# Nanobody edits against a nuclear transport factor 2 family protein

The nanobody covers a mixed surface of helix, strand and loop on its target, a nuclear transport factor 2 family protein from Pseudomonadota. Arginines and serines lie there alongside hydrophobic side chains. All structures and outcomes below come from computation, and nothing has been measured.

Target sequence: MNEKPSTALNEALRSQISVADEQRVVALISGDRTALEGILSDELVYVHSSGREETKELYINRILEGMYDYRSFVTTRRELRVQGDLVLDNGDADIDIVVNGTMREIASRFLMVWRNEEGNWRLFRFHGVSIARETTSQ

Starting binder: EVKLVESGGGLVQPGGSLRLSCAASGSISIFDFMGWYRQTPGKQRDLVADIVPSGSAYYGDSVKGRFTISRDNTKNTVYLQMNSLKPEDTAVYYCYGELTPSGGYWGQGTQVTVSS

A model of the two together, with the target as the first chain:
């Protein structure tokens, strides 16, 4: 059984996805247009916990205009699977976000799909559902 | 229970105007997003316009400059003023309201028909 090289490749890939996701979270919290444009695929479809779907441009504009003011995005569980140019990223996250001036504390069970686009990992899909969050109120 | 109740649909000639209204009933917080989607037979619902509590609005490309969305936060009501109507605007128009992260609410739909 000669799968040790693929095990090492999987660990390097996990590191690459972790770094890309950290860059995404920093870009969300800072509202940095250039960073967001670089980490989000032009073909992004972002499905919010409500089921509402946004394209890359609409999602970025709502962050920049302050409709989405991300305070933290902490991934608490992550499982990665490689499918060609895609990495399937199933996990859970705790998200603190101010939406239109109201603080929302969201526990999300997500699927992220990362796509290698000319050597850069970009978020190609986000689909989240709301799950129960144990910690409440500030 | 939250319900969205639409009004104002109907038949109008090309170049005409209609105003759609949608009121939320039930004991709820103010919606994070309210808006209108439309659907023609055999197609997905397309976003026409939506609006957040501050009054900031987004419009689909096909309706920019012709449609105006507004909302009354005290009544949890959204309006769509549709001017310079074209046959391509013929569709069922659905009211939408969202409380993040709980999910979206939909009206029953109202038919808008633009025909000479």
């Amino acid at each position: 059984m000669n799968e040790k090289p693929s095990t090492a490749l999987n660990e390097a890939l996990r590191s690459q996805i972790s770094v890309a996701d950290e860059q995404r979270v920093v870009a969300l919290i800072s509202g940095d247009r250039t960073a967001l444009e670089g980490i989000l695929s032009d073909e992004l479809v972002y499905v919010h916990s409500s089921g509402r779907e946004e394209t890359k441009e609409l999602y970025i504009n709502r962050i920049l205009e302050g409709m989405y003011d991300y305070r933290s995005f902490v991934t608490t569980r992550r499982e990665l699977r490689v499918q060609g140019d895609l990495v399937l990223d199933n996990g859970d996250a705790d998200i603190d976000i101010v939406v239109n001036g109201t603080m929302r504390e969201i526990a999300s069970r997500f699927l992220m799909v990362w796509r290698n686009e000319e050597g850069n990992w970009r978020l190609f899909r986000f689909h989240g559902v709301s799950i129960a969050r144990e910690t409440t109120s500030q | 229970e939250v319900k969205l109740v639409e009004s104002g649909g109907g038949l109008v000639q090309p170049g005409g105007s209609l105003r759609l209204s949608c009121a939320a009933s039930g004991s709820i917080s103010i919606f994070d997003f309210m808006g209108w989607y439309r659907q023609t037979p055999g197609k997905q619902r397309d976003l026409v316009a939506d609006i957040v509590p501050s009054g900031s609005a987004y419009y689909g490309d096909s309706v920019k400059g012709r449609f105006t969305i507004s909302r009354d936060n005290t009544k949890n009501t959204v309006y769509l003023q549709m001017n310079s109507l074209k046959p391509e605007d013929t569709a069922v128009y659905y009211c939408y309201g969202e409380l993040t992260p709980s999910g979206g609410y939909w009206g029953q739909g109202t038919q808008v028909t633009v025909s000479s």

Numbering is sequential along each chain, with no antibody scheme applied. Edits always refer to the binder, and each candidate is built on and compared with the incumbent, the best design so far.

1. Y58F+S102D+G104L. In CDR2, Tyr58 rests against target Leu58. In CDR3, Ser102 has no steady partner and Gly104 grazes target Ser50. With these edits, the binder's predicted hold on the target tightens, and this candidate becomes the incumbent. Phe58 keeps the leucine contact, Asp102 reaches target Ser49, and Leu104 lies along target Ser50, Gly51 and Arg52. Binder Pro101 also gains a hydrogen bond with target Ser50, backbone to backbone. Closer CDR3 packing may explain the gain, though no edit is isolated.

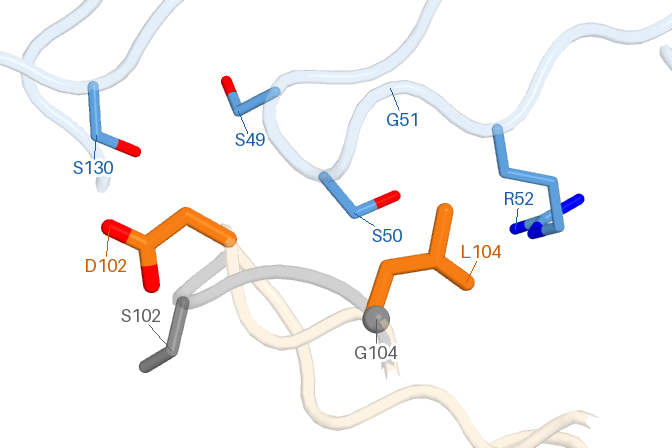
G104L and S102D near target Ser49, Ser50 and Arg52, with old side chains in gray, new ones in orange and target residues in blue. Only one of the repeated predictions is pictured each time, with dashes for its possible hydrogen bonds; some don't hold up in repeat predictions, and the text doesn't count them.

2. P53I+E98D+T100D. Pro53 in CDR2 touches target Asn100. In CDR3, Glu98 hydrogen-bonds to target Ser50 and forms a salt bridge with Arg52, while Thr100 meets target Val99 and Arg104. The variant is predicted to bind far worse. Ile53 and Asp98 keep most of the old contacts, but Asp100 leaves Val99 and pairs with target Arg52. Binder Asp32 loses its contacts with target Val99 and Asn100, so the added salt bridge may come at the expense of the neighboring fit.

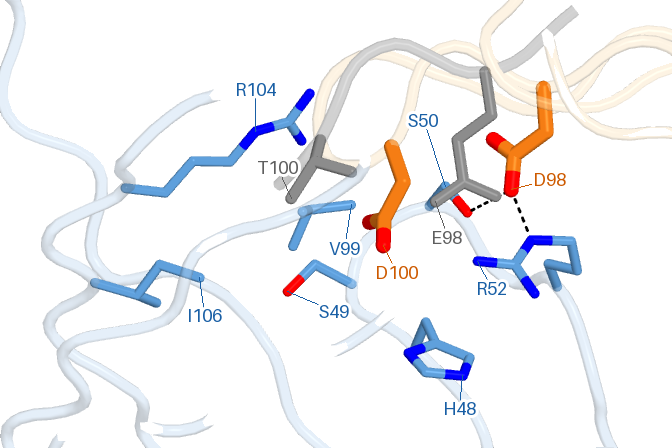
T100D and E98D with target Ser50, Arg52, Val99 and Arg104.

3. P101L. Pro101 in CDR3 sits against target Ile106 and makes the backbone bond to Ser50. Due to this edit, the modelled interaction is undermined. Leu101 only brushes target Ser49 and Ile106, and the bond is gone. Proline's ring restricts the backbone and probably holds the loop in a shape that suits this bond.

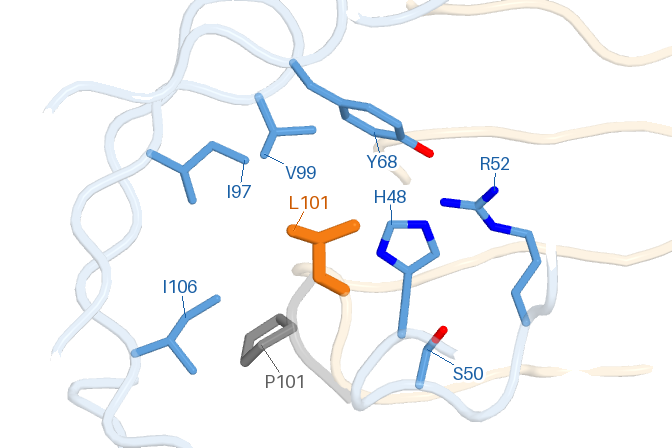
P101L with target Ser50, Val99 and Ile106.

4. I28E+V52S+P101L. Ile28 in CDR1 has no steady partner, Val52 in CDR2 touches target Met67 and Asn100, and Pro101 meets target Ser50 and Ile106. The predicted verdict is a greatly impaired binder. Glu28 finds no partner, Ser52 keeps only Met67, and Leu101 loses steady contact altogether. The drop exceeds that of P101L alone, suggesting an added cost from one or both of the other edits.

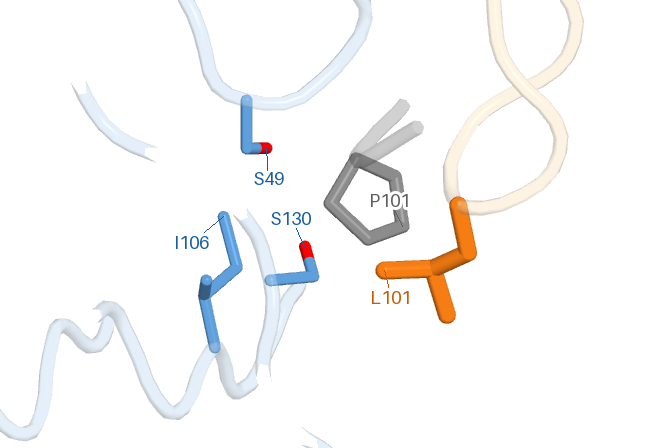
P101L beside target Ser49, Ile106 and Ser130.

5. Y96S+T100Y+L104S. All lie in CDR3, where Tyr96 leans on target Arg52, Thr100 on target Val99 and Arg104, and Leu104 on target Ser50 through Arg52. With these edits, the computed hold tightens, giving a new incumbent. Ser96 has no steady partner and Ser104 only skims target Ser50, but Tyr100 lies against target His48 and Val99. Its broad ring plausibly covers that patch better than threonine does, although the three effects cannot be separated.

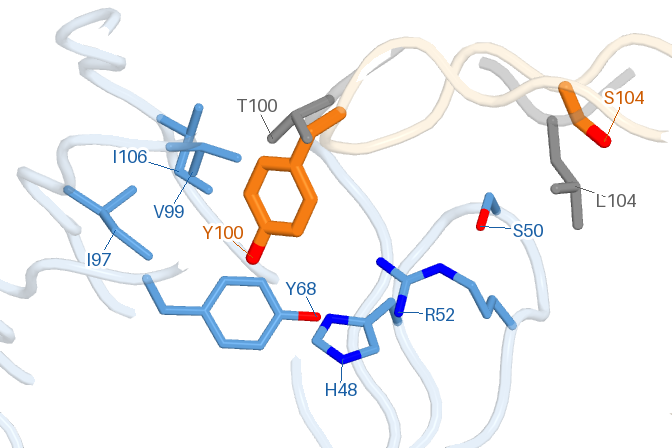
T100Y and L104S with target His48, Ser50, Arg52 and Val99.

6. V52W+P101E+S104Q. Val52 touches target Met67, Pro101 meets target Ser50 and Ile106, and Ser104 skims target Ser50. This variant is expected to bind much more weakly. Trp52 adds target Gly66, while Gln104 remains peripheral. Glu101 keeps Ile106 but loses the backbone bond, and binder Asp102 loses its contact with target Ser49 and a hydrogen bond to Ser130. A disturbed CDR3 tip is a likely contributor.

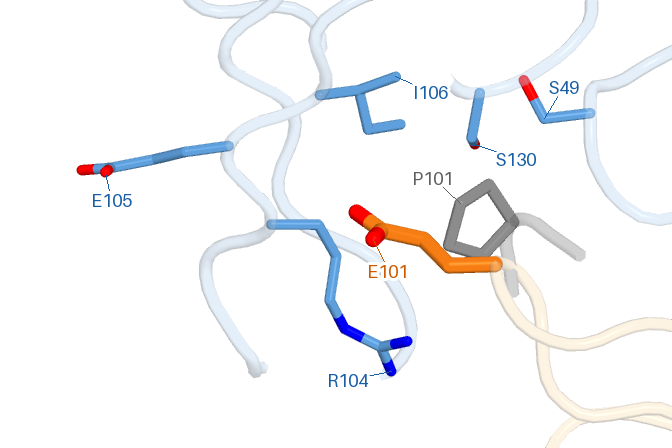
P101E with target Ser49, Arg104, Ile106 and Ser130.

7. F58Y+Y100T+D102S. These edits restore starting residues where Phe58 meets target Leu58, Tyr100 covers target His48 and Val99, and Asp102 engages target Ser49 and Ser130. Due to the reversions, the predicted interaction is severely undermined. Tyr58 retains the leucine, but Thr100 touches only target Arg104 and Ser102 has no steady partner. The lost CDR3 contacts are the likeliest cause.

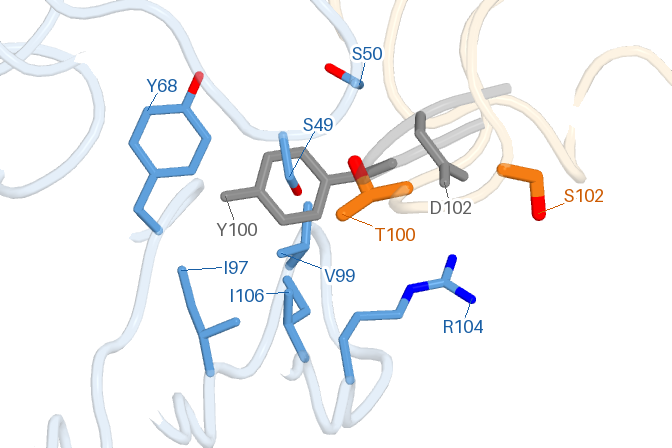
Y100T and D102S with target Ser49, Val99 and Arg104.

8. D32Y+F33M+F58L. In CDR1, Asp32 touches target Val99 and forms a salt bridge with Arg104, while Phe33 sits among target Arg52, Arg62, Met67 and Tyr68. Phe58 meets target Leu58. The computed verdict is a badly impaired binder. Tyr32 reaches target Met67 and Asn100 but cannot form the salt bridge, and Met33 loses Tyr68. Binder Leu58 keeps its partner. Losing the charge pair and the aromatic ring at 33 could both matter.

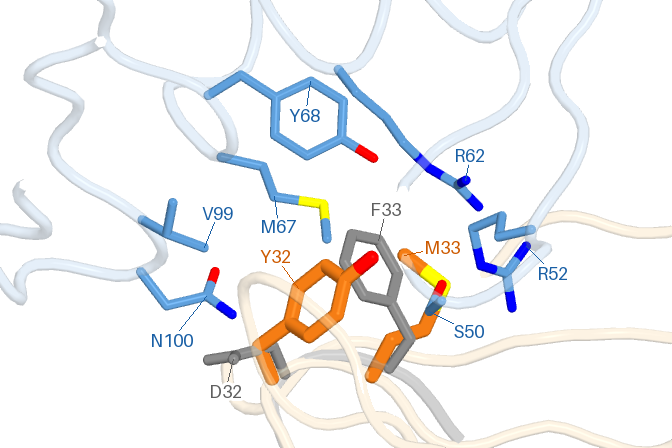
D32Y and F33M with target Arg52, Arg62, Met67, Tyr68 and Val99.

9. P101L. The edit is now made alongside binder Tyr100, with Pro101 still meeting target Ser50 and Ile106. With it, the predicted hold loosens. Leu101 keeps Ile106 this time, yet both the backbone bond and binder Glu98's hydrogen bond to target Ser50 disappear. Binder Asp61 also ends up near the like-charged target Glu57. Hydrophobic contact alone seems unable to replace proline's influence on the loop.

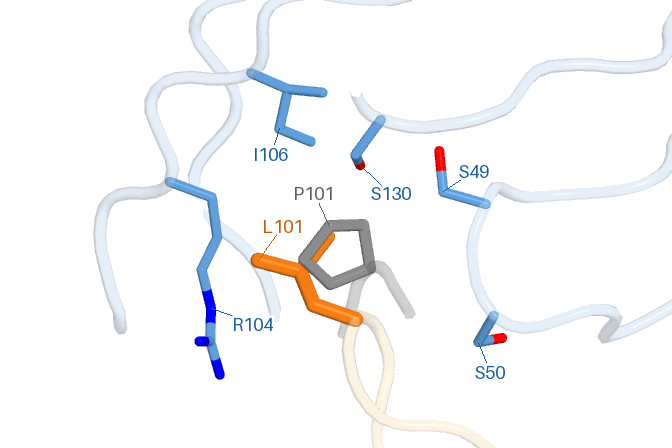
P101L with target Ser49, Ser50 and Ile106.

10. F33Y+F58Q+D102L. Phe33 occupies its site by target Arg52, Arg62, Met67 and Tyr68, Phe58 meets target Leu58, and Asp102 engages target Ser49 and Ser130. The variant is predicted to bind considerably worse. Tyr33 hydrogen-bonds to Tyr68 but loses Arg62, and Gln58 still touches the leucine. Leu102 retains only nonpolar contact with Ser130. Each edit changes polarity at the interface, and any of them could contribute.

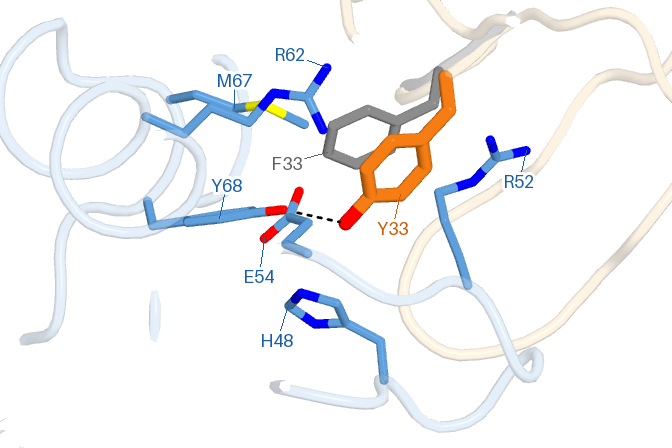
F33Y with target Arg52, Arg62, Met67 and Tyr68.

11. F33E+S56N+F58N. Phe33 and Phe58 have the same partners as before, and Ser56 in CDR2 hydrogen-bonds to target Glu65. Due to these edits, the modelled interaction is heavily undermined. Glu33 forms salt bridges with target Arg52 and Arg62 but leaves Met67 and Tyr68. Asn56 preserves the hydrogen bond, while Asn58 scarcely reaches target Leu58. The new charge pairs apparently cannot make up for two lost aromatic rings.

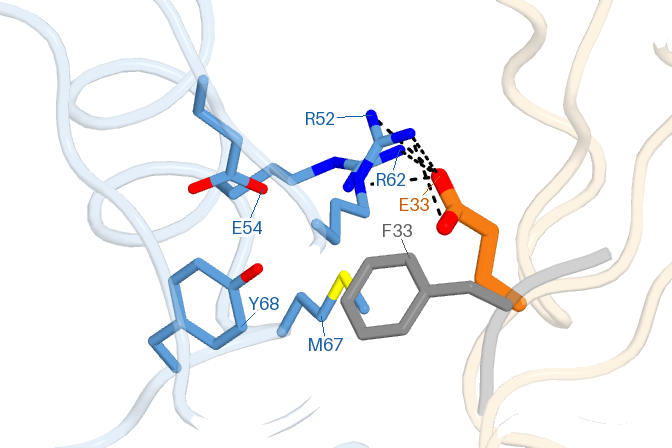
F33E with target Arg52, Arg62, Met67 and Tyr68.

12. D32T. Asp32 touches target Val99 and pairs with Arg104. The predicted verdict is a severely impaired binder. Thr32 loses both partners and meets target Met67 instead. This single edit shows the importance of the aspartate, probably through its negative charge.

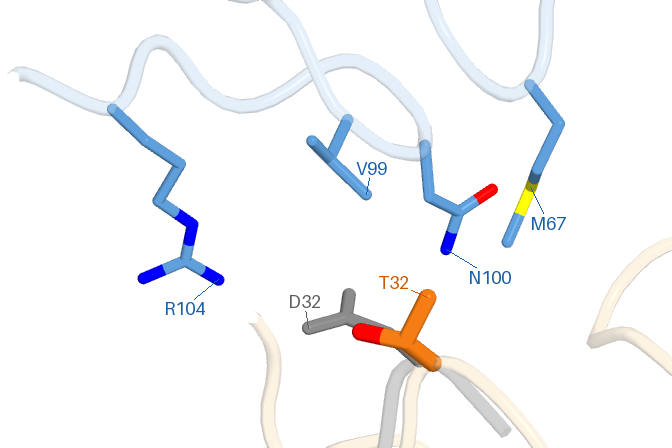
D32T with target Met67, Val99 and Arg104.

13. D32V. The same aspartate, beside target Val99 and Arg104, becomes hydrophobic. With this edit, the computed hold loosens sharply. Val32 keeps Val99 and adds target Met67, while binder Tyr100 slips off target His48. The salt bridge is missing from all three replacements at position 32, making it the likeliest shared explanation.

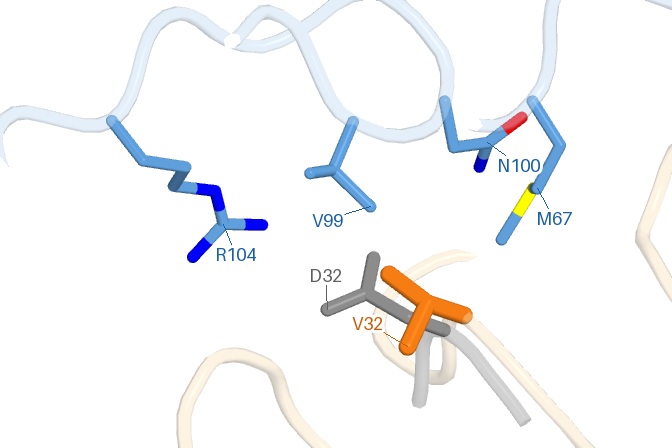
D32V with target Met67, Val99 and Arg104.

14. P53G+Y100I+D102E. Pro53 rests on target Met67 and Asn100, Tyr100 on target His48 and Val99, and Asp102 on target Ser49 and Ser130. This variant is expected to bind far worse. Ile100 keeps both partners and adds target Tyr68 and Arg104, but Gly53 and Glu102 make only glancing contacts. Binder Glu98 also loses target Ser50. A more flexible CDR2 and a longer acid at 102 may both spoil the fit.

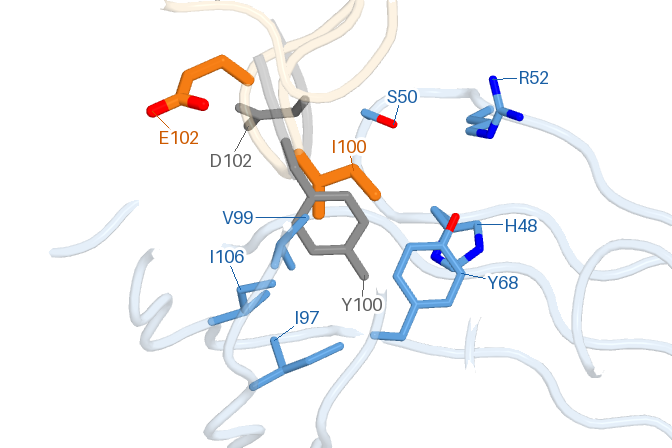
Y100I and D102E with target His48, Ser50, Tyr68 and Val99.

15. S96Y. Ser96 in CDR3 has no steady contact with the target. Due to this edit, the predicted interaction is reinforced, and the candidate becomes the incumbent. The restored Tyr96 lies against target Arg52 and hydrogen-bonds to Ser50, probably because its ring spans a distance that serine cannot. This suggests that candidate 5 gained in spite of Y96S.

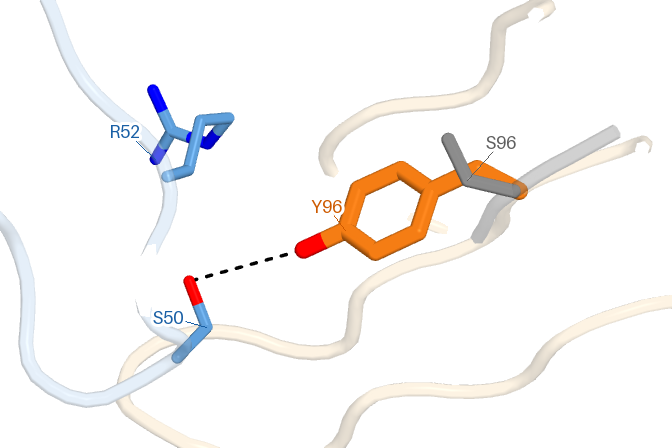
S96Y with target Ser50 and Arg52.

Candidate 15 is the best design overall, carrying Y58F+T100Y+S102D+G104S relative to the start. It is predicted to bind far better than the starting nanobody, and its modelled interface is a confident one.

Final binder: EVKLVESGGGLVQPGGSLRLSCAASGSISIFDFMGWYRQTPGKQRDLVADIVPSGSAFYGDSVKGRFTISRDNTKNTVYLQMNSLKPEDTAVYYCYGELYPDGSYWGQGTQVTVSS

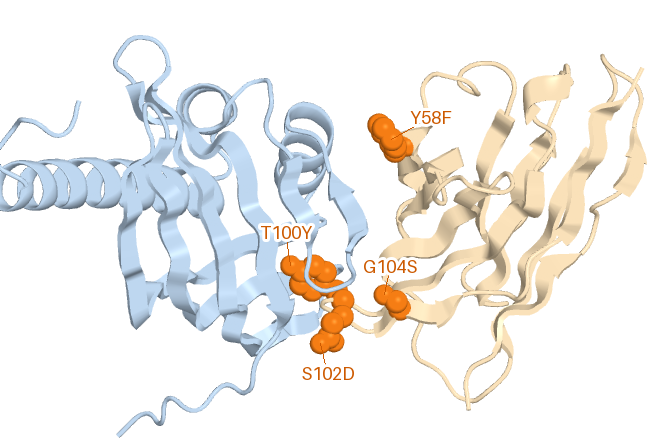
The final complex, with the target in pale blue, the binder in pale orange and side chains that differ from the start as orange spheres.

Against this target, the predictions favor a binder that combines well-placed acids with aromatic packing. Single edits give the clearest support for three binder residues: Asp32 paired with target Arg104, Pro101 for the backbone bond to target Ser50, and Tyr96 against target Ser50 and Arg52.

Grouped edits give less certain support for Phe33 among target Arg52, Arg62, Met67 and Tyr68, for Tyr100 over target His48 and Val99, for Phe58 on target Leu58, and for the short acid Asp102 by target Ser49. The favored design also keeps binder Glu98 and Asp50 paired with target Arg52 and Arg62 respectively, Val52 and Pro53 on target Met67, and Ser56 bonded to target Glu65.

The predictions argue against removing the charge at binder position 32, replacing Pro101, or trading hydrophobic packing for extra salt bridges simply because target arginines are within reach.